How can a small binder cover exposed greasy side chains while also satisfying the acids and backbone groups between them? This site on an SRPBCC domain-containing protein from an Omnitrophica bacterium posed that problem to a nanobody. Every structure and binding outcome here was computed rather than measured.

Target sequence: MKRSVTLPYPRAAVYHALMDPILLVGWLDIPYASTGYGPLHLFELEDWTESAPWKIRGFILDNVRDEGFKVEKDQVGEEMKPTLDFRLTDGEGGCVLELESDNAYFDRTIKMFMDSRGHLRLGQILRVEAPELAKAE

Starting nanobody: EVQLVESGGGLVQPGGSLRLSCAASGYTVSDAAHGWYRQAPGKGREFVAAIFTAINIKYADSVKGRFTISRDNSKNTVYLQMNSLRAEDTAVYYCAAKLFYEFSPKYWGQGTQVTVSS

Backbone model:
């Protein structure tokens, strides 16, 4: 699955929101996230408030400030582990966020980031938690 | 050490109000998601309300418009204001938290009894 969206926020603000668990929780409207700047940082999304709780877990690879990173599924054993690529570029009216994975493990995650209701929440949580980053200029 | 201590339960008449408190220690409430759950005799534990951030609040349909979850960072406490109480709200109410840290477990309080009876 490969999807992209233009978010009306600076690329640096979108990248920071992907690295900050409070901003990410606010953006996705889920009760738990783990993310961060460190090498091999845990990347985890979980909704324990759903009647059918769900979780995804992986590790951050190839993290380049304001440009993107990969998430590799936390999986024991063998060969090719599922990956999710996050790519950020400047676009008309804001940041173009592109997500790509060849594995259904990440399909919900991609769809969550593409949900237009989340785009409004991102603006709201940025204004509350990181107001200096919410400015478009 | 993370601890959650519920208080404010008791006996109340139908249509009455109670305010439950969940006093947190060992962490700052703004660094965690919090939920209220309840369990009536002979039933499973049921989601009631949750607060994740300043902008993210959820309610079970059965309590919308009657219950309000909030938090007070200065008191490091999460609240559940319960209005227009009904007999079916009778349960043990539990506070839960999950910190926004790597591998955080889900923490629970010991619960507080709410009884709605004539």

Numbering is sequential along each chain and follows no antibody scheme. Each step altered the incumbent, the best design so far.

Step 1 tried F100Q, and the variant was predicted to bind far more weakly. In CDR3, the binder's Phe100 had rested against target Pro21, Ile22, Val25 and Tyr32. Glutamine gave no reliable pose, suggesting that an amide suited this greasy patch poorly.

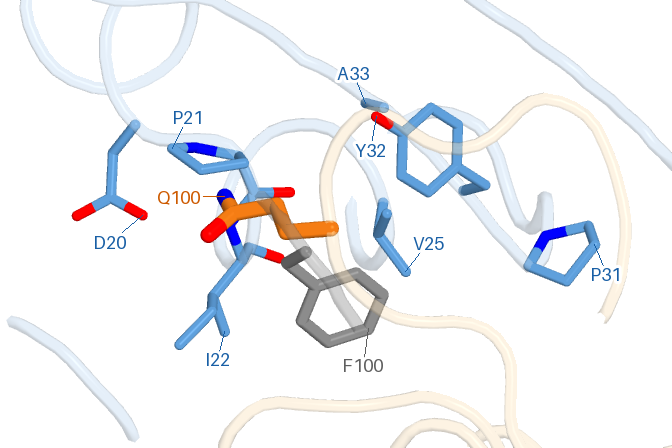
F100Q laid onto the earlier pose near target Pro21, Ile22 and Tyr32, with the old side chain gray, the new orange and target residues blue. In every panel, a dashed line is a polar contact in that particular model; the description keeps to bonds found in a majority of the models.

Step 2 introduced K58E in CDR2, and modelled binding declined steeply. The lysine had hydrogen-bonded to the target's Asp29 backbone and formed a salt bridge with its Asp47. The variant could not be placed confidently, perhaps because these acids repelled glutamate.

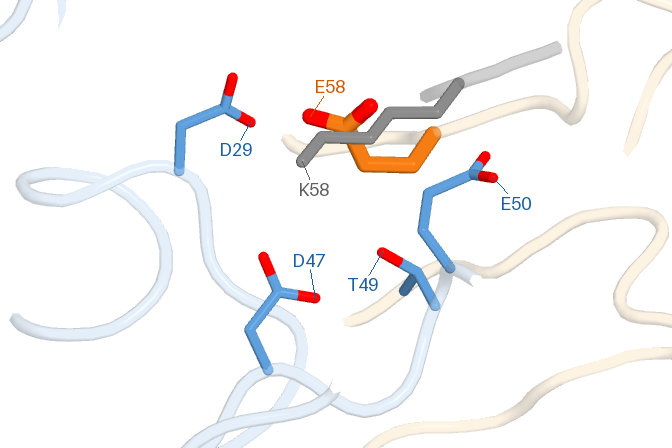
K58E near target Asp29, Asp47 and Glu50.

Step 3 made F100Y, by the model's reckoning a weaker binder than the incumbent. Tyrosine kept target Ile22, Val25 and Tyr32 but lost Pro21, and the binder's Thr53 left target Val25. The added hydroxyl may have been awkward to accommodate.

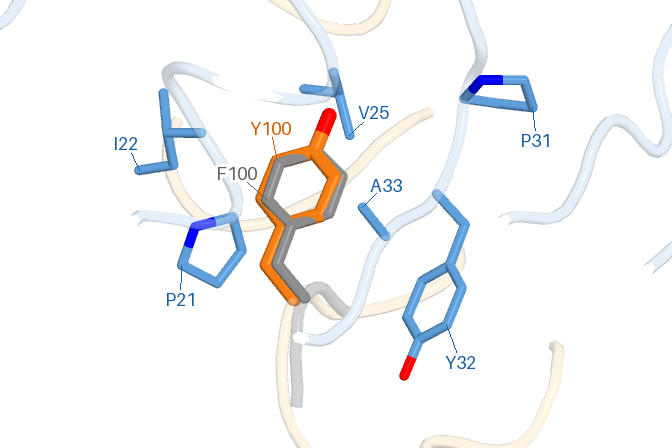
F100Y beside target Pro21, Ile22, Val25 and Tyr32.

Step 4 combined E102S/K106M in CDR3, and all told, the variant was predicted to bind more strongly. Serine traded glutamate's hydrogen bonds with target His41 and Leu42 for one with Ser34, while methionine lay against target Trp48 as lysine had. The binder's Lys58 left target Asp47 for Thr49. Neither swap could be credited alone, and both entered the incumbent.

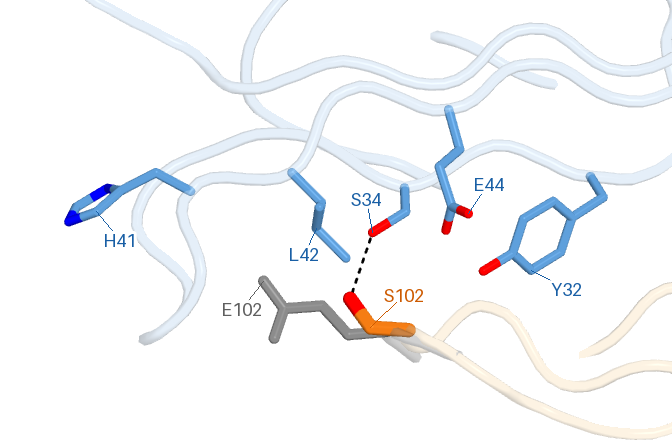
E102S near target Ser34, His41 and Leu42.

Step 5 repeated F100Y on this new background, bringing a large decline in predicted binding. Both rings touched target Ile22, Val25 and Tyr32, although the binder's Lys58 switched from target Thr49 and Glu50 to Asp29 and Asp47. The local contacts did not explain so large a loss.

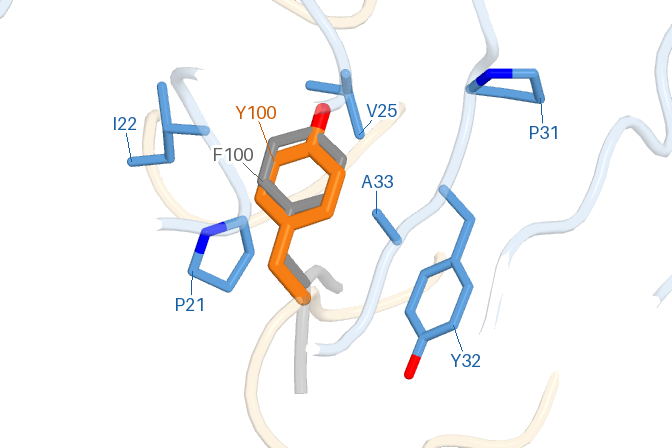
F100Y among target Ile22, Val25 and Tyr32.

Step 6 paired T53L/Y101S, which the model judged far weaker than the incumbent. In CDR2, leucine kept threonine's contact with target Val25 but exchanged Ile125 for Ile22. In CDR3, serine lost the backbone hydrogen bond that tyrosine had made to target Tyr32. Either swap could have been responsible.

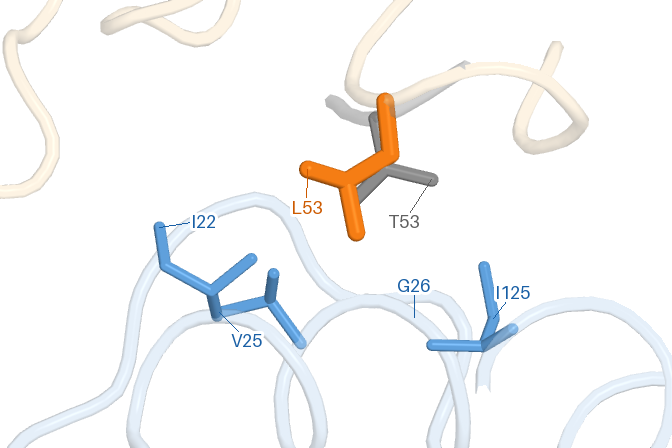
T53L near target Ile22, Val25 and Ile125.

Step 7 tried T53N, and the variant was expected to bind much more weakly. Threonine had leaned on target Val25 and Ile125, whereas asparagine yielded no trustworthy pose. Threonine's compact, branched shape may have fitted those helical residues better.

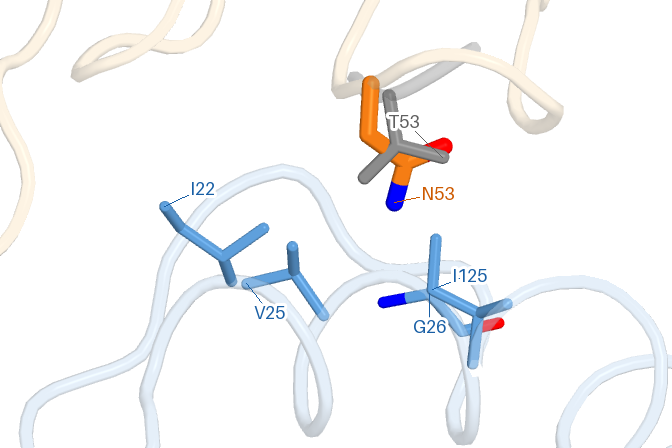
T53N beside target Val25 and Ile125.

Step 8 introduced G35Y/K98R, and computed binding fell sharply. The CDR1 tyrosine pressed against target Trp48, which glycine had only grazed. In CDR3, however, arginine kept just target Tyr32, losing lysine's contact with Trp48 and salt bridge to Glu46. Keeping the charge had not kept the pairing, though the swaps' effects could not be separated.

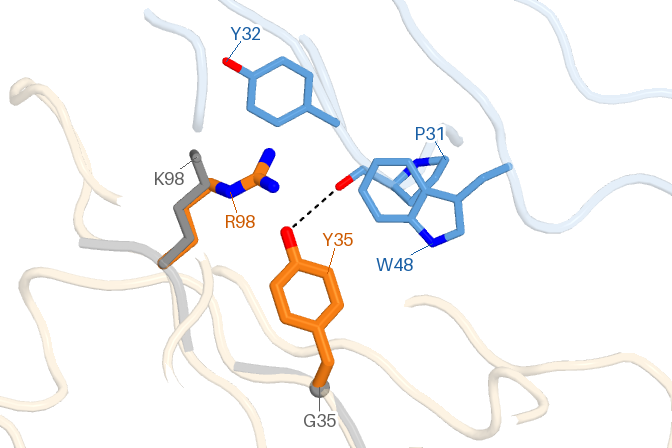
G35Y/K98R near target Pro31, Tyr32 and Trp48, with the old binder laid onto the new pose.

Step 9 made F52L in CDR2, a weaker binder than the incumbent by the model's estimate. Phenylalanine had spanned target Val25, Asp29, Ile30, Pro31 and Thr49. Leucine reached only Ile30 and Pro31, suggesting that greasiness could not replace a broad ring.

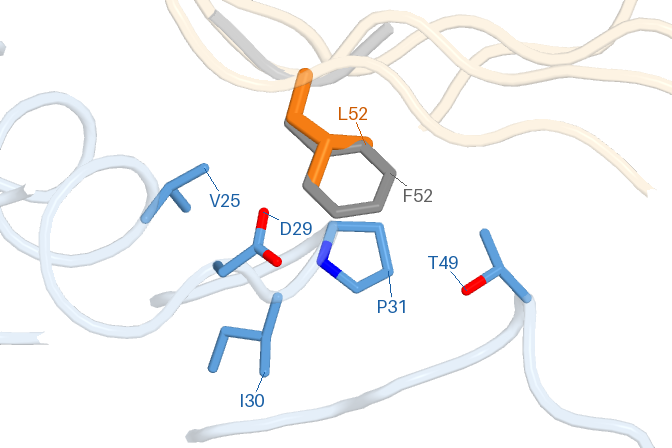
F52L near target Val25, Ile30 and Pro31.

Step 10 combined K58A/F100M, and overall the variant was predicted to bind far more weakly. Alanine removed the amine that had bonded to target Thr49 and Glu50, and methionine replaced the ring against target Ile22, Val25 and Tyr32. No dependable pose emerged, and neither swap could be singled out.

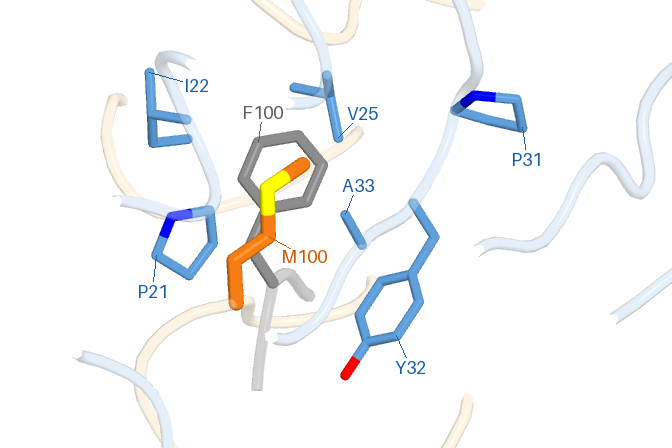
F100M beside target Ile22, Val25 and Tyr32.

Step 11 introduced F52T, and the result was a steep decline in modelled binding. Threonine touched target Val25 and hydrogen-bonded to the Pro31 backbone, but the pose shifted and the binder's Thr53 lost target Val25 and Ile125. The ring had probably helped to seat CDR2.

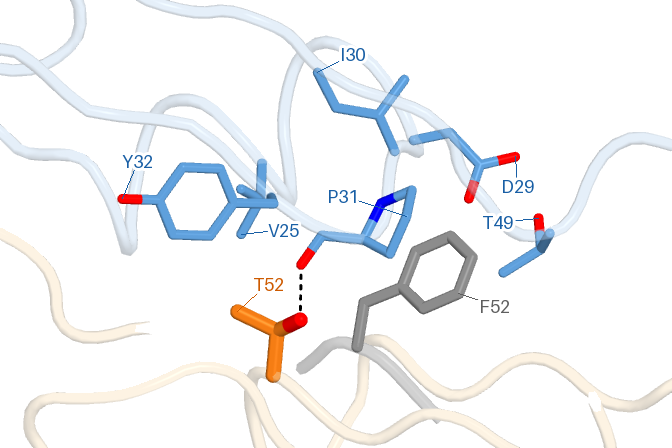
F52T near target Val25 and Pro31.

Step 12 made N56Y in CDR2, which the model rated far below the incumbent. Asparagine had hydrogen-bonded to the target's Gly26 backbone and Asp29 side chain. Tyrosine left the pose uncertain, plausibly because a bulky ring could not reproduce those close polar contacts.

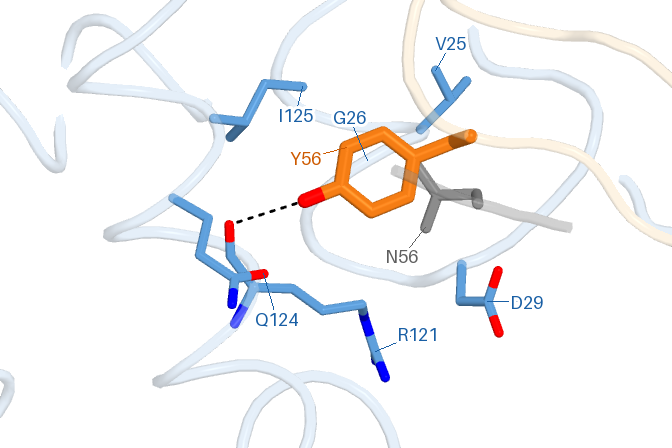
N56Y beside target Gly26 and Asp29.

Step 13 tried F52W, and the variant was predicted to bind more strongly. Tryptophan covered target Val25, Asp29, Ile30 and Pro31 and added hydrogen bonding to the Val25 and Ile30 backbone. An indole offers both a broad face and an NH donor, which apparently outweighed losing target Thr49. The swap joined the incumbent.

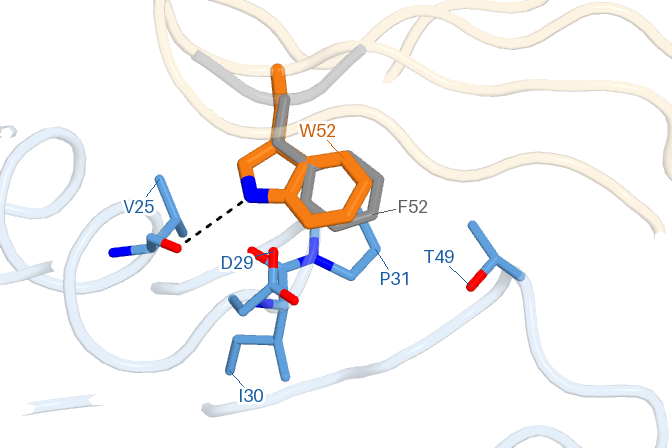
F52W among target Val25, Asp29, Ile30 and Pro31.

Step 14 introduced W52N, and predicted binding dropped heavily. Asparagine hydrogen-bonded to the target backbone at Ile30 and Pro31 but gave up the ring's packing against Asp29 and Ile30. As with threonine, hydrogen bonds seemed a poor substitute for aromatic surface.

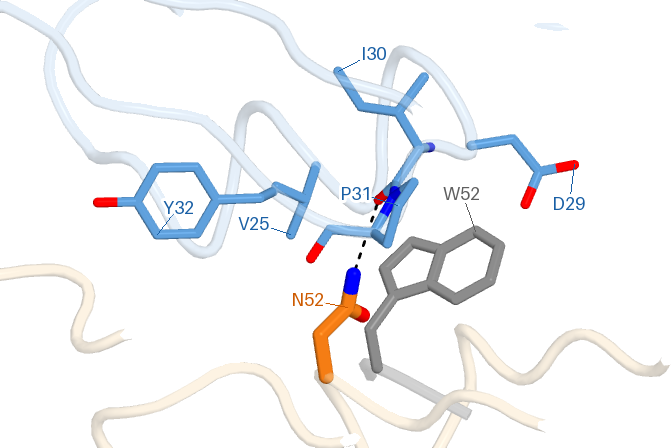
W52N near target Val25, Ile30 and Pro31.

Step 15 made N56R, computed to be a much weaker binder than the incumbent. Arginine formed a salt bridge with target Asp29, but lost the Gly26 backbone bond and approached the target's positive Arg121. Repulsion and extra length may have cost more than the bridge returned.

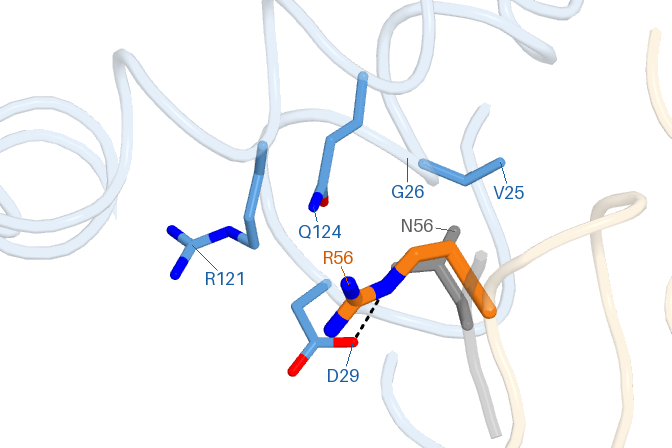
N56R near target Gly26, Asp29 and Arg121.

Step 16 tried F103M in CDR3, and all told, the modelled variant bound more strongly. Phenylalanine had touched target Leu40, Leu42 and Arg57. Methionine kept only Leu42, but its backbone hydrogen-bonded to target Tyr32 and Glu44, and the binder's Ser102 gained a backbone bond to target Ser34. A flexible side chain perhaps let the loop settle closer. The swap was carried forward.

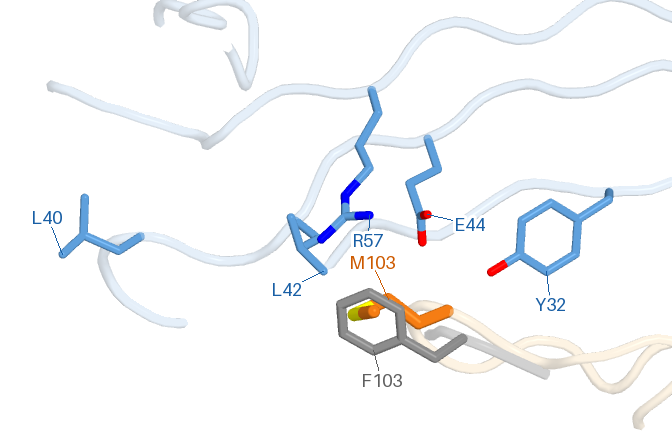
F103M beside target Tyr32, Leu42 and Glu44.

Step 17 introduced D31P/K58I, and a large decline in predicted binding followed. The CDR1 proline met target Ile22, which aspartate had hardly reached, while the binder's Phe100 lost that contact. Isoleucine forfeited lysine's hydrogen bond to target Thr49 and salt bridge to Glu50, a plausible cost that this pairing did not isolate.

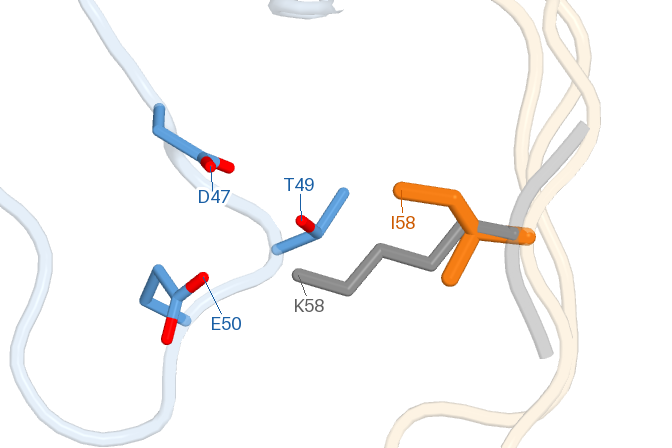
K58I near target Asp47, Thr49 and Glu50.

The best design overall carried F52W/E102S/F103M/K106M. It was predicted to bind far better than the starting nanobody, with a confidently modelled interface.

Final sequence: EVQLVESGGGLVQPGGSLRLSCAASGYTVSDAAHGWYRQAPGKGREFVAAIWTAINIKYADSVKGRFTISRDNSKNTVYLQMNSLRAEDTAVYYCAAKLFYSMSPMYWGQGTQVTVSS

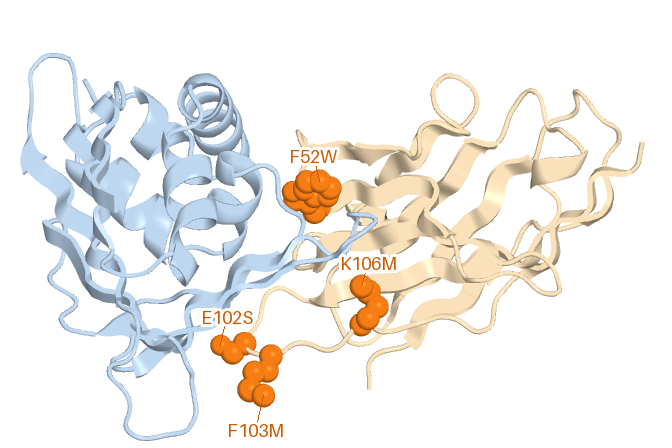
The final complex, with the target pale blue, the binder pale orange and side chains that differ from the start as orange spheres.

The predictions favored aromatic rings on the target's greasy surface. Binder position 52 did best with tryptophan, which both covered the Val25 to Pro31 stretch and bonded to its backbone, and position 100 with phenylalanine against target Ile22, Val25 and Tyr32. Further along CDR3, they preferred flexible Met103, along with Ser102 and Met106, which were tested only together.

Around that core, they favored the binder's compact Thr53 against target Ile125 and its short Asn56 amide at target Gly26 and Asp29. The binder's Lys58 and Lys98 supplied positive charge for target Glu50 and Glu46, although Lys98 was never changed alone. The choices to avoid, by these predictions, were smaller nonaromatic residues at binder position 52, added polarity at 100, long or bulky side chains at 56, and an acid at 58.